Reshaping a minibinder against a four-helix bundle copper-binding protein

The surface covered by this binder was a helical face of a four-helix bundle copper-binding protein from Chloroflexota. It offered a modest patch of leucine, alanine and threonine side chains, surrounded by glutamines, aspartates and a cluster of basic residues. The structures here were computed, and every verdict on binding came from a prediction about the interface rather than a measurement.

The target sequence: MTATPNQRITPEVRQAISDCLACYSTCTETLGYCVEKGGVLVAPELLRRLRDCAELCRVSADFMLRGSELAQRLCALSAEAATACAQACAAIAADAQLHACQDACLRCATSCKKVTMQDETAVDWDDVVAETYPASDPPAKMARG

The starting binder, 63 residues long: MDEFFAELRELAKGVPAGLATVASFERQYKAGDTDIYSNEAEMKFDIRDEVEEIIANVRRAAQ

Predicted structure:
Amino acid sequence: MTATPNQRITPEVRQAISDCLACYSTCTETLGYCVEKGGVLVAPELLRRLRDCAELCRVSADFMLRGSELAQRLCALSAEAATACAQACAAIAADAQLHACQDACLRCATSCKKVTMQDETAVDWDDVVAETYPASDPPAKMARG
Amino acid sequence: MDEFFAELRELAKGVPAGLATVASFERQYKAGDTDIYSNEAEMKFDIRDEVEEIIANVRRAAQ
């Protein structure tokens, strides 16, 4: 198959796949870290959010790689889960592993949101673009087609 | 970008999770981990969107 992205695997989708896999890996590692370290790190909400994010990101990457019609809805769920996981990690300040997990989750949420916005081109994105950057440079990707 | 992150910290004022989110994005920016953005305008839009979402989530959970 070609190395050049086609309509179904755009640069945004390729980035989201990579970030989802990294997020799955980091969340899974962090889950084990929390269980081993104990204390405040075994808070049920934190562990649940780590597990949810890891599984959703793993499945989202699989669906995106296969070009599944359901990939967009899974990415939306993954973005929501990653945002919630990042919030839970943030509640435990000054832990390097939780900071790394937070960083991976926020990156993944950003990448996944770009995938969902891609298929919303029928929505008035022109209004969104105008509102987002009034007098500065527009997003080069969108402005240059 | 220093002014942009300062603006976001003001937006997140009083919301610890929001401030932590801004700190995370600033760490990534300073580390050069910005390959997911095509340009600075896209970066600012995406970062603000996520920070605003987390602030909204916190407000919603507090009700």

The binder's second helix lay across target residues A90, Q102, D103 and L106. The loop after it reached the target's Q15, R107 and T110, and the third helix ran past T83, Q87, K113 and K114. Each round applied one or two swaps to the baseline, meaning the best design up to that point. All swaps were in the binder.

The first round tried E53H, a predicted step backward from the baseline. In the third helix, E53 had rested against target T83 and formed a salt bridge with target K113. Histidine kept the T83 contact but met the lysine through a hydrogen bond, perhaps giving up the charge attraction without offering much in return.

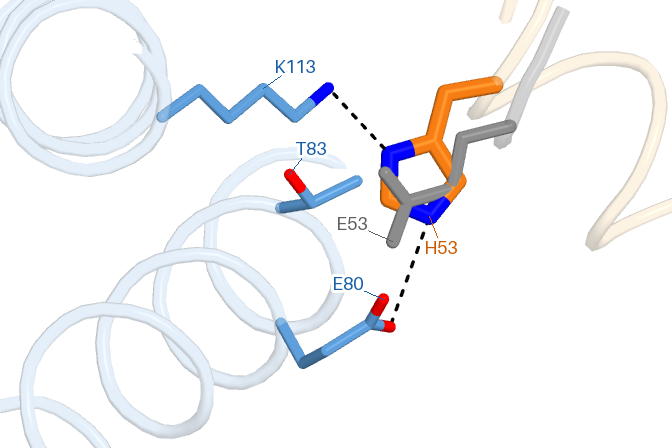
E53H beside target E80, T83 and K113, with the old side chain in gray, the new one in orange and the target's residues in blue. Throughout, dashed lines are the polar contacts of just the one model drawn; the text follows the consensus of the predictions, so the two can differ.

After E53L, the binder was predicted to bind tighter. Leucine lost the salt bridge to target K113 and simply lay against T83. Threonine has a methyl group as well as a hydroxyl, so a well-fitted aliphatic neighbor may have been worth more than the ion pair. E53L entered the baseline.

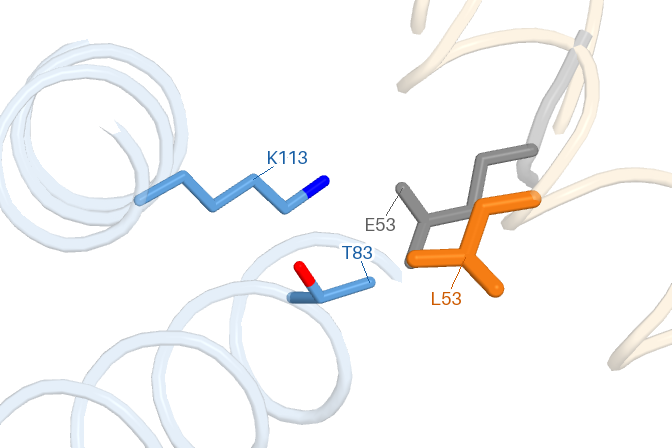
E53L with target T83 and K113.

The K44I variant showed poorer predicted binding. Neither lysine nor isoleucine at this third-helix position made a lasting contact with the target, so the contacts did not explain the loss.

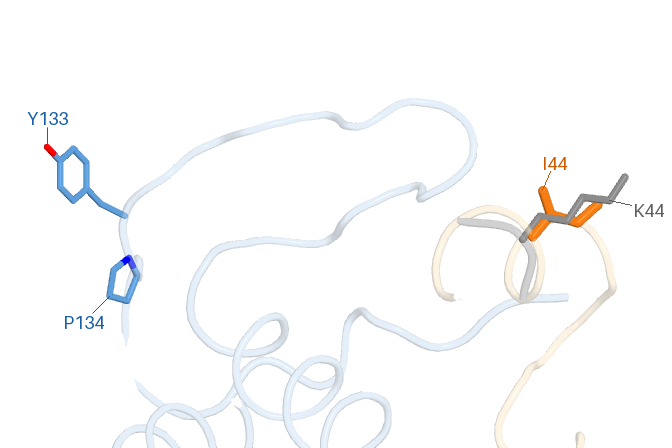
K44I with target Y133 and P134.

Given A41P, the binder was expected to bind the target far worse. A41, also in the third helix, had no regular partner on the target, yet the variant could not be placed with confidence. Proline lacks the amide hydrogen used in helical hydrogen bonds and restricts the backbone, so it may have distorted a helix that carried much of the interface.

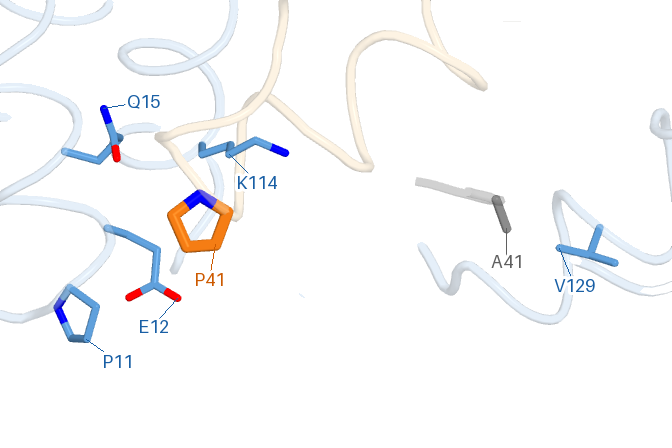
A41P, overlaid on the earlier pose, with target P11, E12, Q15 and K114.

For T21R, the computed call was strongly unfavorable. T21, in the second helix, had sat against target L106, and with arginine there no reliable binding arrangement emerged. A long, charged side chain was probably hard to accommodate where a small one had met a leucine.

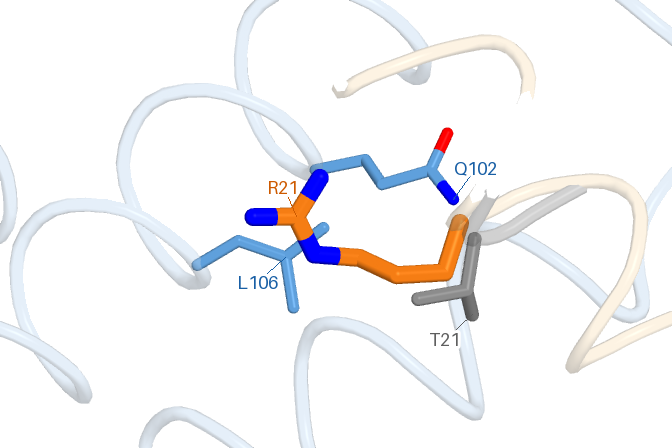
T21R, overlaid on the earlier pose, with target Q102 and L106.

In terms of predicted binding, A20W was a large step backward. The second-helix alanine had touched target A90 while its backbone hydrogen-bonded to target Q102. The tryptophan variant's placement was uncertain. A backbone hydrogen bond requires a close approach, which likely left no room for an indole ring.

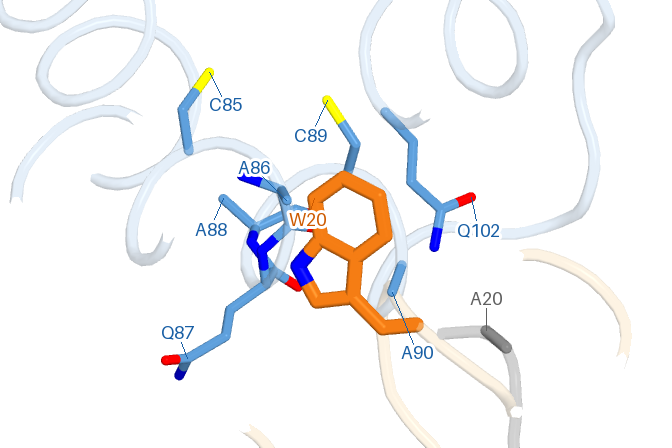
A20W, overlaid on the earlier pose, with target C85 through A90 and Q102.

After T34M, the modelled binder held on more loosely. This loop position did not consistently engage the target with either side chain, and the contacts offered no reason for the decline.

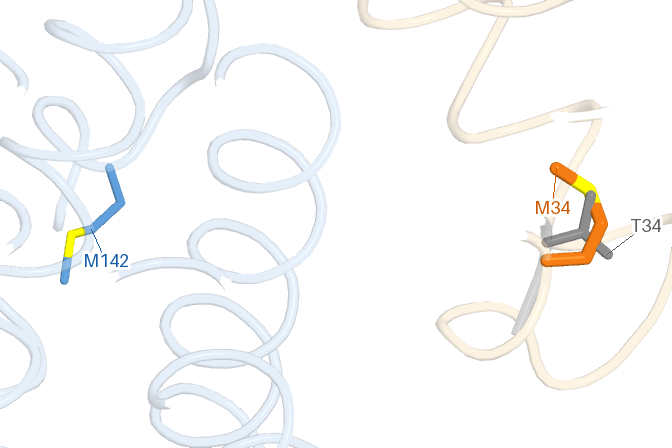
T34M with target M142.

The L53F variant showed much poorer predicted binding. Phenylalanine kept leucine's contact with target T83 and also reached target R144, but along the same helix the binder's D46 came off target T110. The larger ring may have shifted how the helix sat. Of the residues tried at position 53, the medium-sized aliphatic one seemed to fit best.

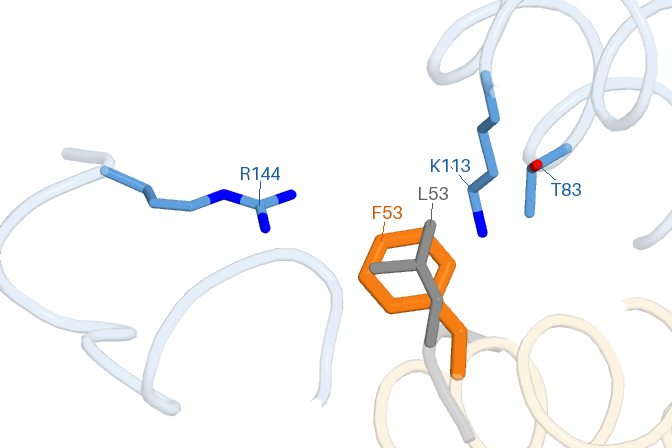
L53F with target T83, K113 and R144.

With Q28M and E42D together, the binder was expected to bind better. In the second helix, methionine lay against target D103, as glutamine had. In the third, aspartate preserved the salt bridge to target K114 and added one to target K141. Either a more hydrophobic side chain at 28 or a shorter acid at 42 could have helped, but neither was tested alone. Both swaps joined E53L in the baseline.

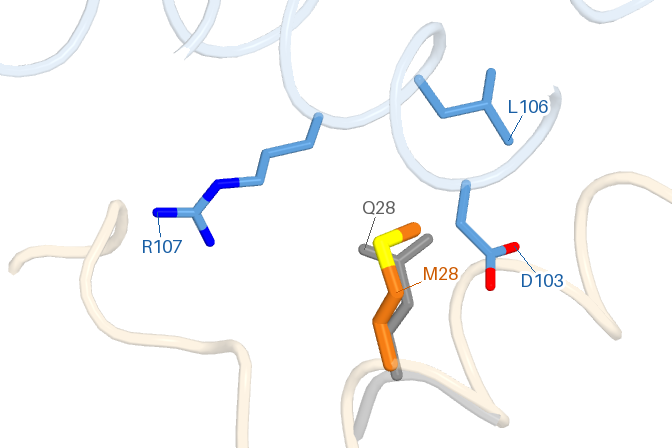
Q28M with target D103, L106 and R107.

The prediction for I36P was strongly unfavorable. From the loop, isoleucine had nestled among target Q15, R107 and T110, whereas proline reached only R107. The branched side chain apparently spanned a space that proline's compact ring could not, and proline may also have changed the loop's shape.

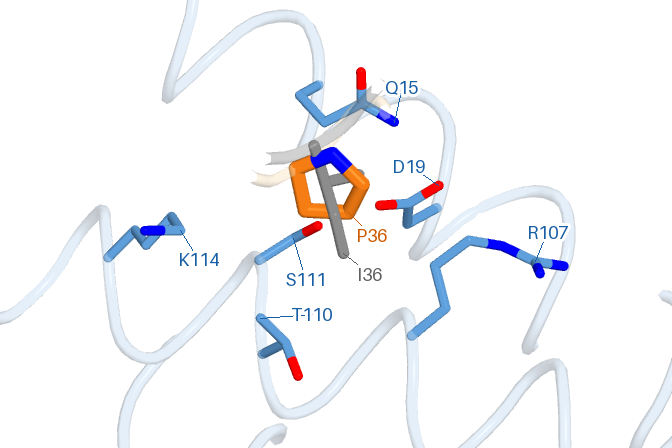
I36P with target Q15, R107, T110 and their neighbors.

F25I fell far behind the baseline in computed binding. The second-helix phenylalanine had leaned on target L106, and the isoleucine variant had no dependable position on the target. Hydrophobicity alone seemed insufficient here: isoleucine is shorter, branches close to the backbone and has no flat face to offer the leucine.

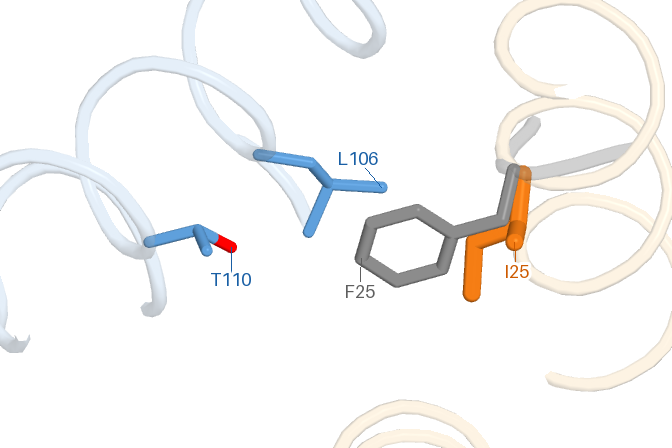
F25I with target L106 and T110.

After S24D and D35Y, the binder was predicted to bind far more loosely. S24, in the second helix, had touched target Q102 and hydrogen-bonded to target D103, while D35 in the loop had paired with target R107. The new complex could not be modelled with confidence. One swap would put an acid beside an acid and the other would remove a salt bridge, so either or both could have been responsible.

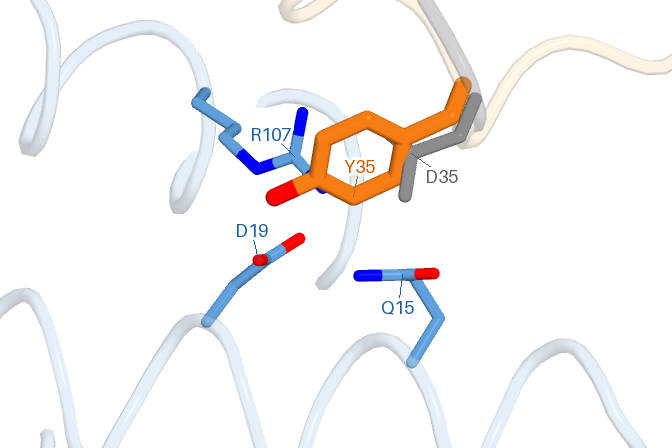
D35Y, overlaid on the earlier pose, with target Q15, D19 and R107.

The A20S variant showed better predicted binding. Serine retained both the contact with target A90 and the backbone hydrogen bond to target Q102, and its side chain now bonded to Q102 as well. Unlike tryptophan, it was apparently small enough to use the polar neighbor without pushing the helices apart. A20S was carried forward.

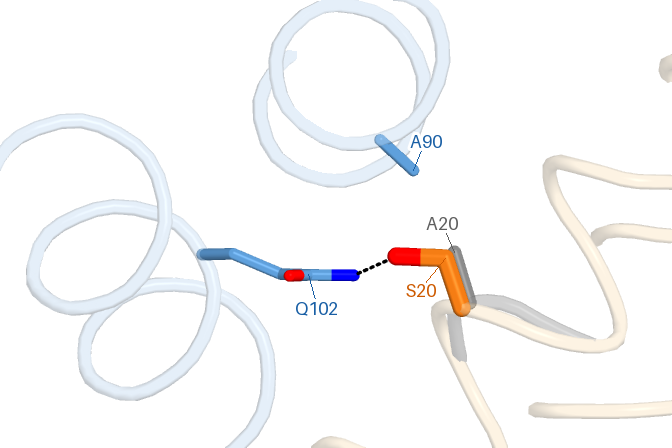
A20S with target A90 and Q102.

Given I36P and N39S, both in the loop, the binder was expected to bind worse. Proline again held on to target R107 while losing Q15 and T110, and position 39 had no persistent target contact before or after. The binder's D33 now lay against R107 and formed a salt bridge with it. That may have made the loss milder than with I36P alone, but the baseline had also changed, so the difference could not be assigned to N39S.

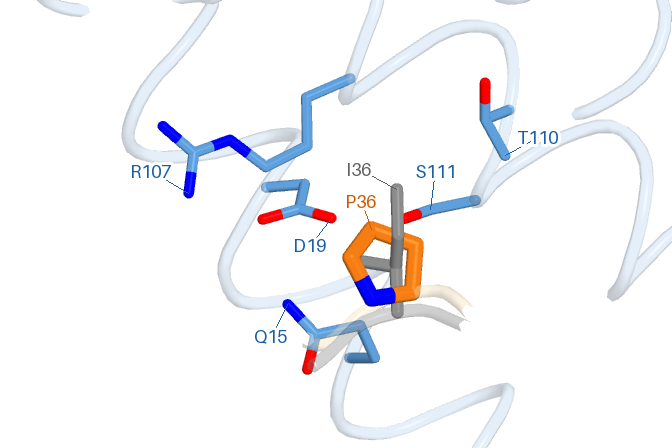
I36P, with the old binder overlaid on the new pose, near target Q15, R107 and T110.

For F25Y with Y37R, the computed verdict was strongly unfavorable. Tyrosine at 25 still met target L106, but arginine at 37 gave up the contact that the baseline's loop tyrosine made with target T110. The binder's D35 and D42 lost their salt bridges to target R107 and K114, respectively, although its M28 and D33 picked up R107. A new positive charge near this basic patch was a plausible cause, though the added hydroxyl at 25 could also have contributed.

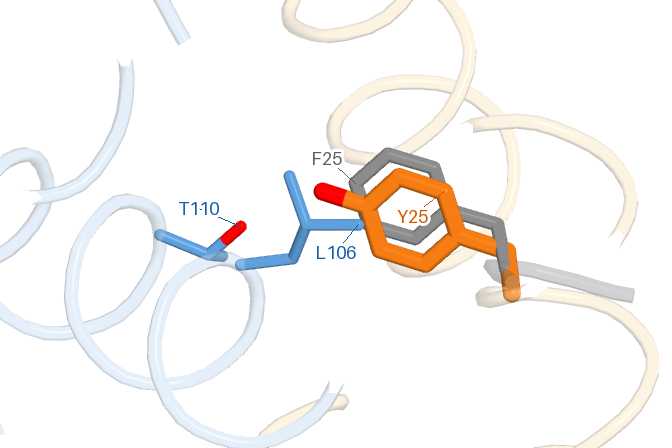
F25Y with target L106 and T110.

A17W with R27K was a large predicted setback. Both sat in the second helix. Alanine had only grazed target A90, whereas tryptophan spread over Q87, A90 and A91, and lysine maintained the salt bridge to target D103. However, the binder's S20 lost its backbone hydrogen bond to target Q102, and its S24 and M28 no longer rested on Q102 and D103. The bulky ring may have levered the helix away, although its effect was not separated from that of R27K.

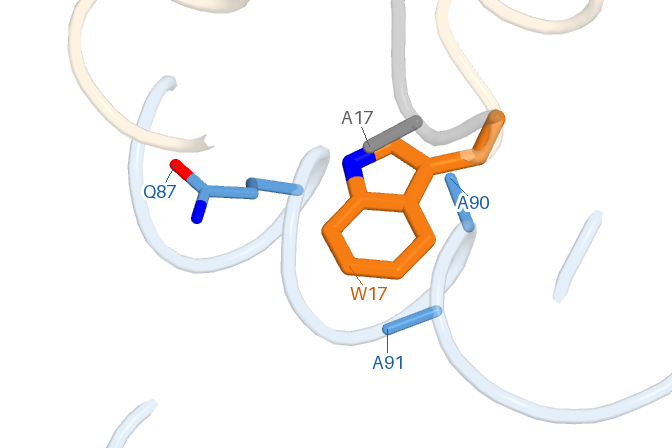
A17W with target Q87, A90 and A91.

After F25W, modelled binding was much looser. Tryptophan kept target L106 and extended to T110, while the binder's D33 gained a backbone hydrogen bond to target R107 and its Y37 reached target K114. Meanwhile the binder's I36 lost its hold on T110, suggesting that the larger ring had crowded the loop. Taken with the isoleucine and tyrosine results, this pointed to a site closely matched to phenylalanine.

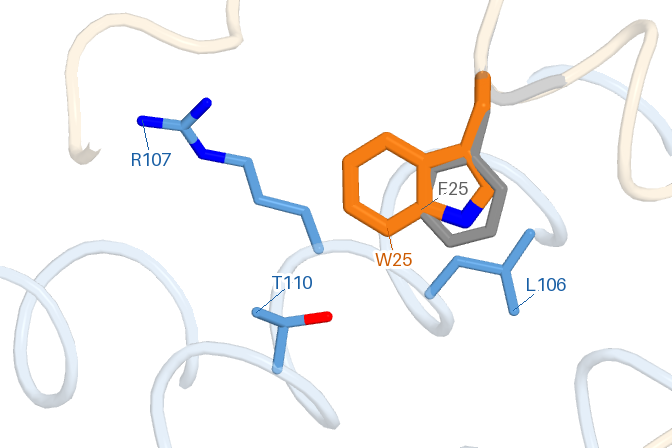
F25W, with the old binder overlaid on the new pose, near target L106, R107 and T110.

The S24A variant showed essentially unchanged predicted binding. Alanine stayed against target Q102 but could not hydrogen-bond to D103, and the binder's M28 gained a contact with target L106. The serine's hydrogen bond was perhaps dispensable, or the new packing offset its loss. The baseline kept S24.

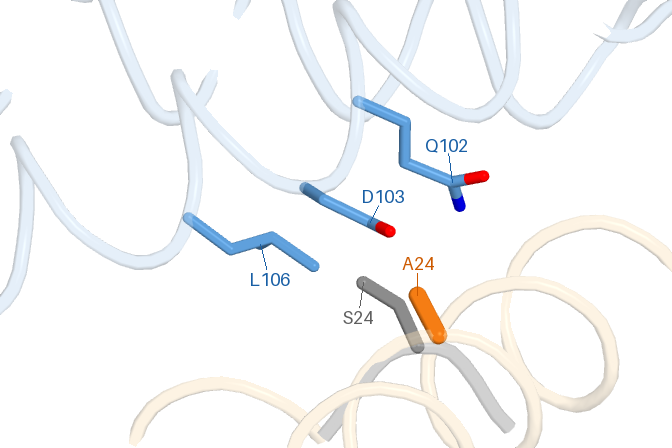
S24A with target Q102, D103 and L106.

The best design overall carried A20S, Q28M, E42D and E53L. It was predicted to bind far better than the starting binder, and its interface was modelled with confidence.

Its sequence: MDEFFAELRELAKGVPAGLSTVASFERMYKAGDTDIYSNEADMKFDIRDEVELIIANVRRAAQ

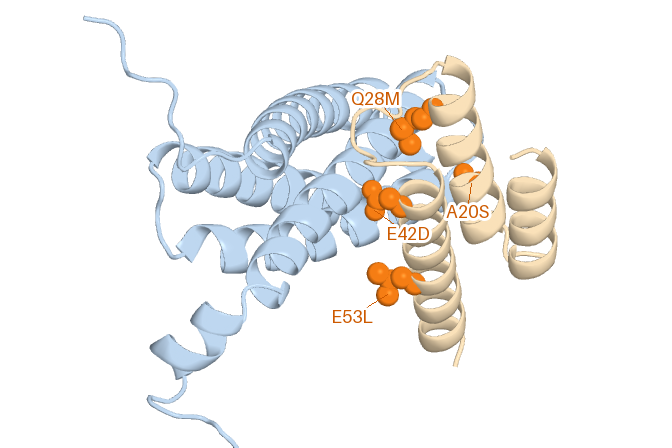
The whole final complex, with the target in pale blue, the binder in pale orange and the side chains that differ from the start as orange spheres.

Against this target, the predictions favored a second helix that could lie close to the surface. That meant a small residue at binder position 20, preferably serine for its bond to target Q102, and serine or alanine at 24. The binder's T21 and F25 covered target L106, with phenylalanine preferred to every replacement tried, while its R27 and M28 met target D103. In the loop, the favored arrangement had an acid at 35 for target R107, isoleucine at 36 among target Q15, R107 and T110, and tyrosine at 37 against T110.

Along the third helix, the best model answered the target's lysines with acids, D42 and D46 facing K114 and D49 and E50 facing K113. The bridge from D42 to target K141 did not persist in that model. Farther on, the predictions preferred leucine at 53 against target T83, even at the cost of a salt bridge, with the binder's I54 and N57 engaging target Q87. They argued against bulky residues at 20 and 21, aromatic rings at 53, proline at 36 or 41, and the hydrophobic swaps tried at 34 and 44. On the less certain evidence of paired swaps, they also discouraged bulk at 17, an acid at 24, loss of the acid at 35 and a positive charge at 37. Larger side chains that reached new target residues at the expense of existing contacts were consistently disfavored.